# Antibody Fv Variants at the Interface with Translation Initiation Factor IF-1

The target was translation initiation factor IF-1, with the sequence: MKGNRKRKRKDITRENTRQESLESTKDSAIRVPGIALESLPGNLFTVELTENGHKVVAYLAGKMMKHKIWVLPGDQVTVELSPYDLSRGRIIWRKPEK

The starting Fv, numbered sequentially along each chain, was: VH: QVQLQESGPGLVAPSQSLSITCTVSGFSLTSYGVNWVRQPPGKGLEWLGMIAYNGGTGYNSALKSRLSISKDNSKSQVFLKMNSLHTDDTARYYCARGRFWDFAYWGQGTTVTVSS VL: DIVLTQSPASLSASVGETVTITCRASGNIDNELAWYQQKQGKSPQLLVYYASNLEDGVPSRFSGSGSGTQYSLKINSLQPDDFGSYYCQHDDEYITFGGGTKLEIK

All structures and binding outcomes described here were computed rather than measured.

## 1. Heavy Y32K and light D91E

Combining heavy Y32K in CDR-H1 with light D91E in CDR-L3 decreased predicted affinity, and the starting design remained the running best. Heavy Lys32 formed a salt bridge with target Asp85 but gave up the tyrosine's packing against target Tyr84. The longer light Glu91 lost the aspartate's hydrogen bond to that same ring, bonding through its backbone to target Arg90 instead. The new interactions apparently did not repay the losses around target Tyr84, although neither edit was tested alone.

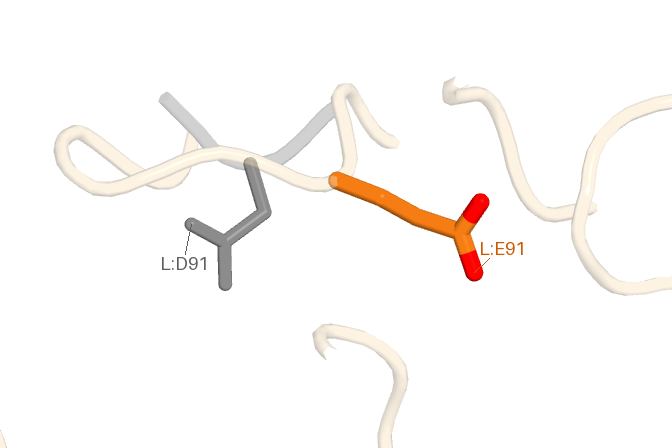
Light D91E, with the old binder overlaid on the new pose and no target residue near enough to draw; close-ups show old side chains in gray, new ones in orange and target residues in blue. Only one of the repeated predictions is pictured each time, with dashes for its possible hydrogen bonds; the discussion ignores those that don't recur across predictions.

## 2. Heavy M50Y

With heavy M50Y in CDR-H2, the modelled interface improved, and this variant became the running best. The methionine had rested against target Pro83 and Tyr84. The tyrosine kept the Tyr84 contact and reached another target loop, packing against Lys26 and hydrogen bonding to Ser28. Heavy Arg97 also gained a salt bridge with target Asp85. A broad ring with a polar tip probably suited the space between these loops.

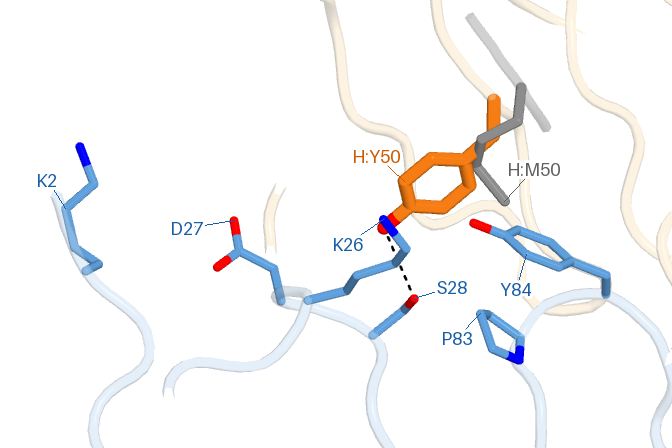
Heavy M50Y with target Lys26, Ser28, Pro83 and Tyr84.

## 3. Heavy S31I and G98L

The variant carrying heavy S31I in CDR-H1 and G98L in CDR-H3 ranked far lower and was dropped. Heavy Ser31 had shared a backbone hydrogen bond with target Leu86, while heavy Gly98 only grazed target Tyr84 and Asp85. Larger hydrophobic side chains may have crowded this loop, but no reliable pose was obtained to check that inference.

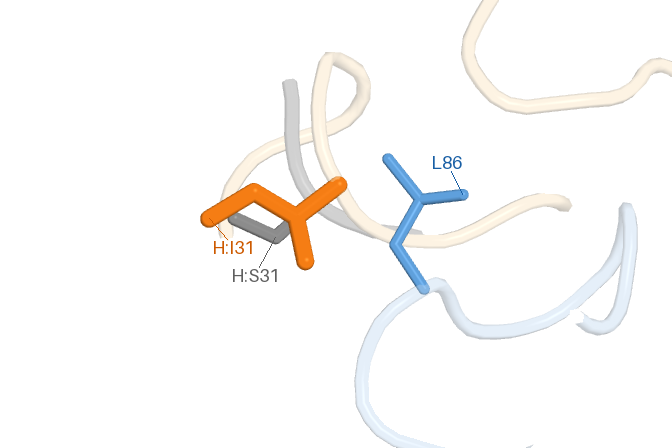
Heavy S31I with target Leu86.

## 4. Heavy Y50E

Heavy Y50E scored far below the running best, so the tyrosine stayed. Glutamate packed against and hydrogen bonded to target Tyr84 but did not engage target Lys26 or Ser28. Heavy Tyr53 and Arg99 also lost their hydrogen bonds to target Ser82. Since uncharged methionine and tyrosine both fared better, the site seemed to need nonpolar surface and to accommodate an acid poorly.

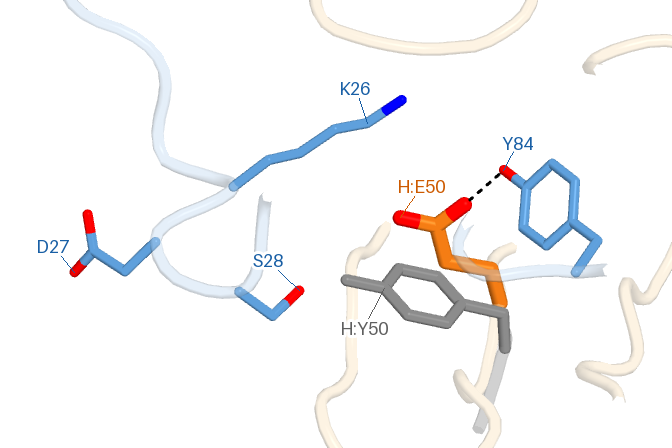
Heavy Y50E with target Lys26, Asp27, Ser28 and Tyr84.

## 5. Heavy Y53I and F100L

Predicted affinity decreased sharply with heavy Y53I in CDR-H2 and F100L in CDR-H3, and neither was kept. Heavy Tyr53 had lain along the target loop from Ser82 to Leu86 and reached target Ile30. Heavy Phe100 had covered the target strand residues Val57, Tyr59 and Arg88. Smaller aliphatic groups might have covered these surfaces less well, but the variant's placement was too uncertain to interpret.

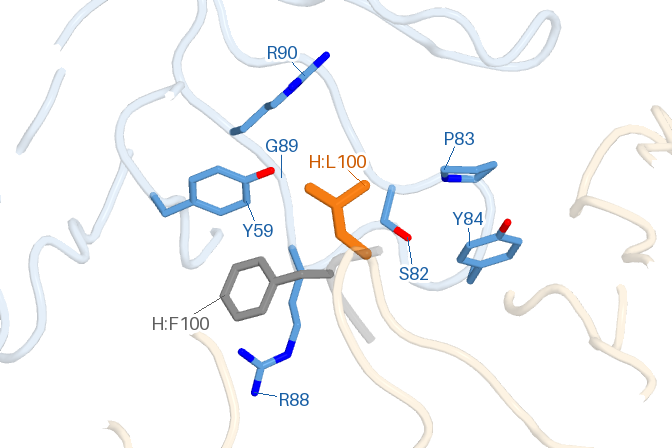
Heavy F100L with target Tyr59, Ser82, Arg88 and Arg90.

## 6. Heavy Y53V and F100Q

Heavy Y53V with F100Q underperformed in silico by a wide margin, leaving the running best unchanged. Valine offered less surface for the target loop, and glutamine put a polar amide where a ring had met target Val57 and Tyr59. Without a dependable pose, the loss could not be traced to either edit.

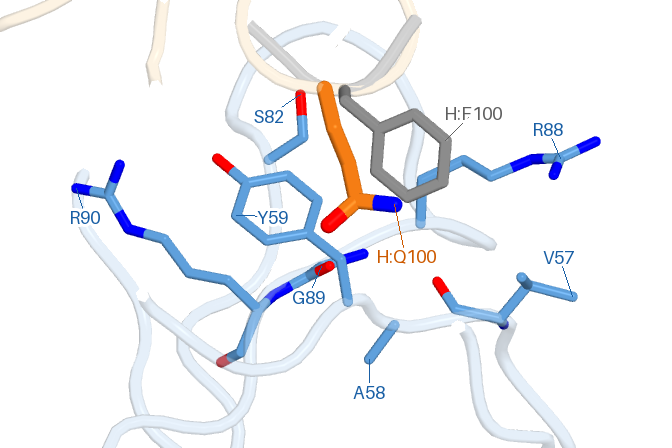
Heavy F100Q, overlaid on the earlier design's pose, with target Val57, Tyr59, Ser82 and Arg88.

## 7. Heavy N35M and R99K

Introducing heavy N35M in CDR-H1 and R99K in CDR-H3 increased predicted affinity, and both were carried forward. Heavy Met35 lost the asparagine's packing against target Tyr84, but heavy Phe103 now met that ring. Heavy Lys99 stayed against the like-charged target Arg88 and lost the backbone bond to target Ser82. Heavy Phe100 gained a backbone bond to target Asp85, while heavy Arg97 lost its salt bridge there and approached target Arg88. These mixed changes did not clearly explain the gain, though local repacking was plausible.

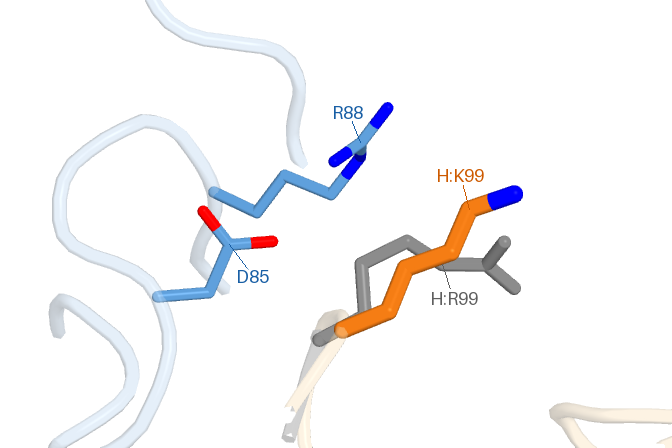
Heavy R99K with target Asp85 and Arg88.

## 8. Heavy F100R and W101F

The CDR-H3 edits heavy F100R and W101F ranked lower and were discarded. Heavy Arg100 preserved the backbone hydrogen bonds but lost the packing against target Val57 and Tyr59, and placed a positive charge beside target Arg88. Heavy Phe101 no longer reached target Glu80 or Pro83, as the tryptophan had. Both reduced packing and charge repulsion could have contributed.

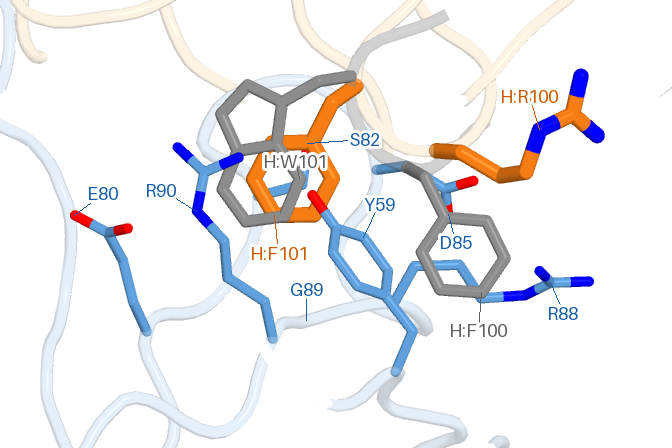
Heavy F100R and W101F with target Tyr59, Glu80, Asp85, Arg88 and Arg90.

## 9. Heavy W101F

On its own, heavy W101F scored below the running best, and tryptophan was retained. The smaller ring still met target Tyr59, Ser82, Pro83, Gly89 and Arg90, but not Glu80 or Leu81. Light Asp30 and Glu32 gained contacts with target Lys66 and Gly62, respectively, without offsetting the loss. The site probably needed the full breadth of the indole.

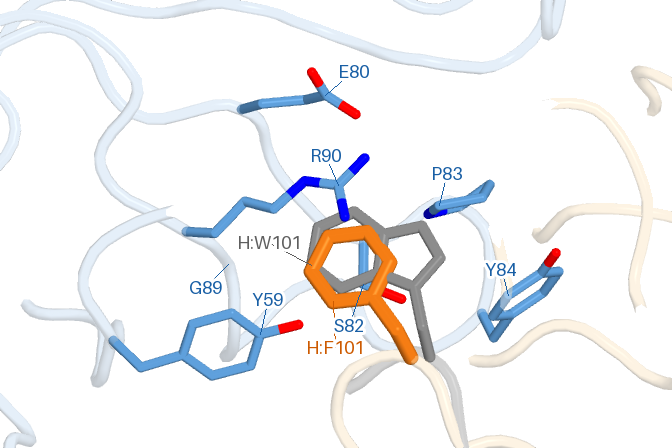
Heavy W101F with target Tyr59, Glu80, Pro83 and Arg90.

## 10. Light Y49I and Y50F

Light Y49I in the framework and Y50F in CDR-L2 left predicted affinity essentially unchanged and were not adopted. Light Tyr49 had only brushed target Leu44, and isoleucine made no persistent contact. Light Phe50 lost the hydrogen bond to the backbone of target Leu60, but kept its packing against target Tyr59 and Met65 and added Gly62. The ring therefore seemed more important than its hydroxyl.

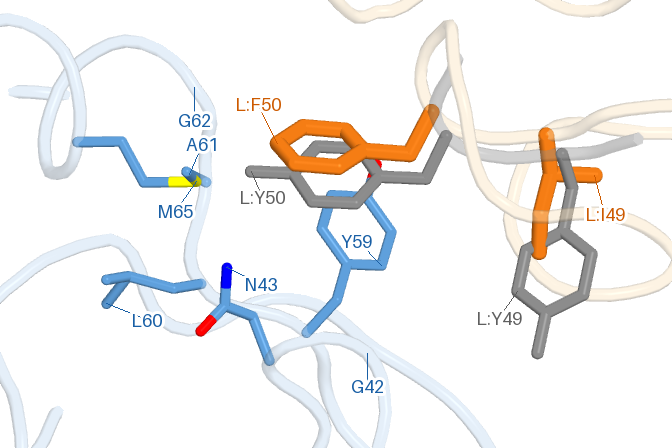
Light Y49I and Y50F with target Tyr59, Leu60, Gly62 and Met65.

## 11. Heavy G33M and light E32F

The modelled interface deteriorated severely with heavy G33M in CDR-H1 and light E32F in CDR-L1, and both were set aside. Heavy Gly33 had bonded backbone to backbone with target Tyr84, a close approach that a long side chain might obstruct. Light Glu32 had formed a hydrogen bond with target Tyr59 and a salt bridge with target Arg90, neither possible for a phenyl ring. The variant could not be positioned reliably, so both explanations remained tentative.

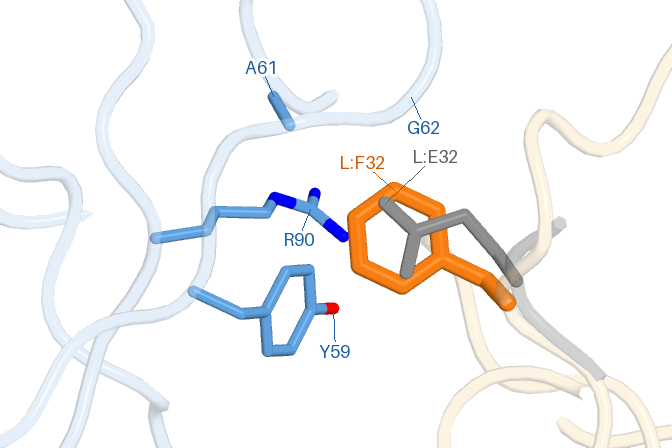
Light E32F, overlaid on the earlier design's pose, with target Tyr59, Gly62 and Arg90.

## 12. Heavy D102N and light D92E

Heavy D102N in CDR-H3 with light D92E in CDR-L3 outperformed the running best in silico and replaced it. Heavy position 102 made no lasting target contact with either side chain. Light Glu92 kept a backbone hydrogen bond to target Lys26 and added packing and a backbone bond with target Thr25. Light Glu32 also gained a bond to the backbone of target Gly62. Closer engagement of the target's Thr25 loop may have helped, but an indirect benefit from removing the heavy-chain charge could not be excluded.

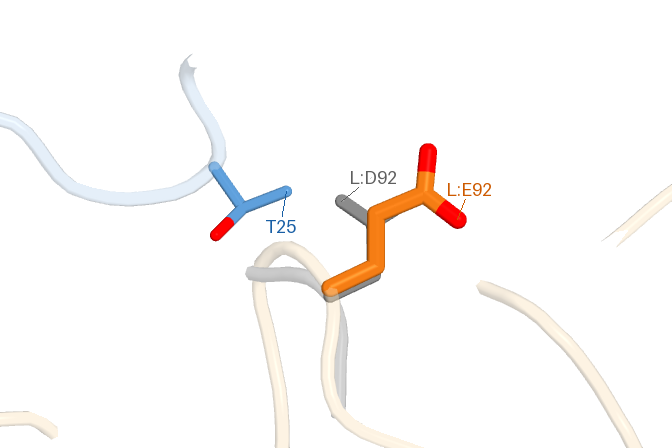
Light D92E with target Thr25.

## 13. Heavy Y53I

Heavy Y53I alone ranked about level with the running best, which kept its tyrosine. Isoleucine lost the contacts with target Ile30 and Ser82, yet retained the backbone bond to target Pro83 and the packing from there to Leu86. An aromatic ring thus appeared dispensable here. This pointed to heavy F100L as the likelier liability in variant 5, although the background had since changed.

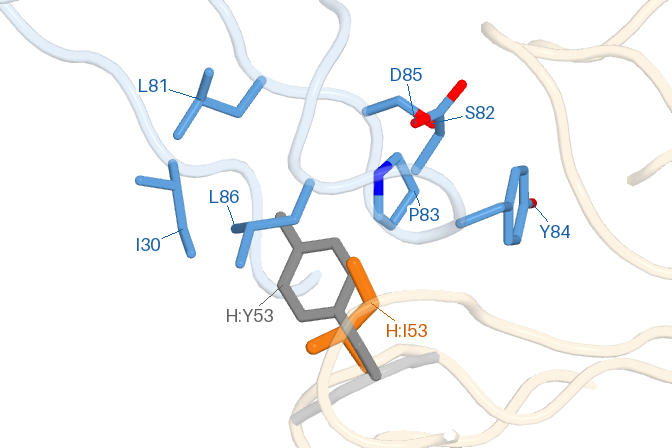
Heavy Y53I with target Ile30 and the loop from Ser82 to Leu86.

## 14. Heavy G33S and F100E

Pairing heavy G33S with F100E greatly decreased predicted affinity, and the running best stood. Serine added a side chain where heavy Gly33 had closely approached target Tyr84. Glutamate might in principle have paired with target Arg88, but it removed the ring that covered target Val57 and Tyr59. No trustworthy pose emerged to separate these effects.

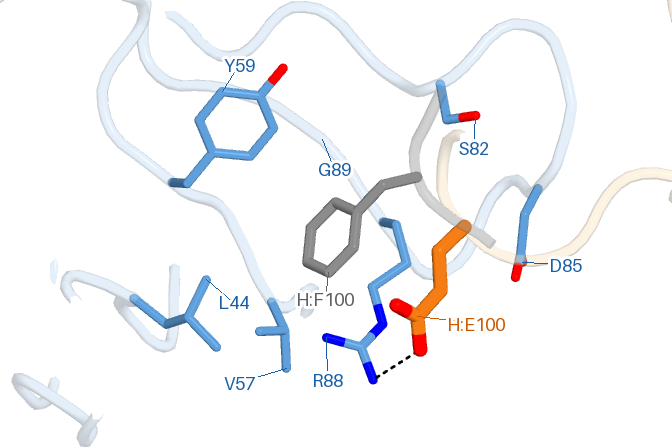
Heavy F100E with target Val57, Tyr59, Asp85 and Arg88.

## 15. Heavy Y50M and light N53I

Heavy Y50M together with light N53I in CDR-L2 ranked far lower, and neither was retained. The restored methionine returned to target Pro83 and Tyr84, abandoning target Lys26. Light Ile53 could not reproduce the asparagine's hydrogen bond to the backbone of target Gly42 and scarcely met that residue. Heavy Tyr53 and light Asp91 also lost contact with target Tyr84. Variant 2 suggested that the reversion bore part of the cost, while the light edit's share was unknown.

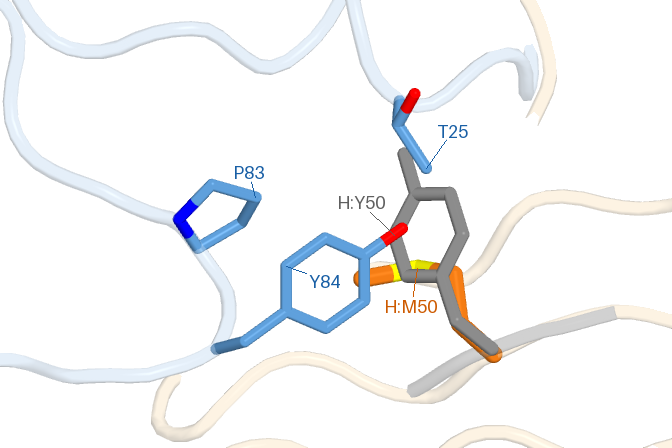
Heavy Y50M, with the old binder overlaid on the new pose, beside target Thr25, Pro83 and Tyr84.

## The best design and the target's preferences

Variant 12 was the overall best, carrying heavy N35M, M50Y, R99K and D102N and light D92E. It ranked far above the starting design, and its interface was predicted with confidence.

Its sequence was: VH: QVQLQESGPGLVAPSQSLSITCTVSGFSLTSYGVMWVRQPPGKGLEWLGYIAYNGGTGYNSALKSRLSISKDNSKSQVFLKMNSLHTDDTARYYCARGKFWNFAYWGQGTTVTVSS VL: DIVLTQSPASLSASVGETVTITCRASGNIDNELAWYQQKQGKSPQLLVYYASNLEDGVPSRFSGSGSGTQYSLKINSLQPDDFGSYYCQHDEEYITFGGGTKLEIK

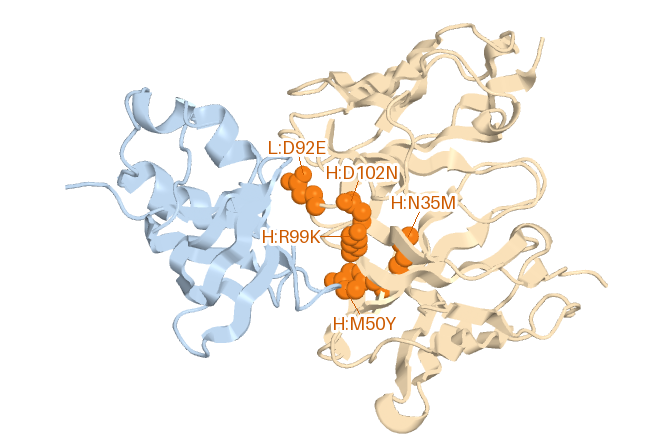
The final complex, with the target in pale blue, the binder in pale orange and side chains differing from the start as orange spheres.

The predictions favored large aromatic side chains around the target's Ser82–Leu86 loop and adjoining strands. Single edits supported tyrosine at heavy 50, between target Lys26 and Tyr84, and tryptophan at heavy 101, spanning target Tyr59, Glu80 and Arg90. Phenylalanine at heavy 100 also appeared preferred, although it was only ever replaced alongside another edit.

Paired edits suggested keeping heavy 31, 33 and 98 small where they approached the loop. They likewise favored preserving polar partners: light Glu32 for target Tyr59 and Arg90, light Asp91 for target Tyr84, and light Asn53 for target Gly42. Heavy Met35 with Lys99, and heavy Asn102 with light Glu92, were supported only as pairs. Heavy 53 tolerated isoleucine, and light 49 and 50 jointly tolerated losing their hydroxyls.

The predictions most clearly argued against an acid at heavy 50 and a smaller ring at heavy 101, and more tentatively against adding bulk beside the loop or trading aromatic packing for a prospective salt bridge.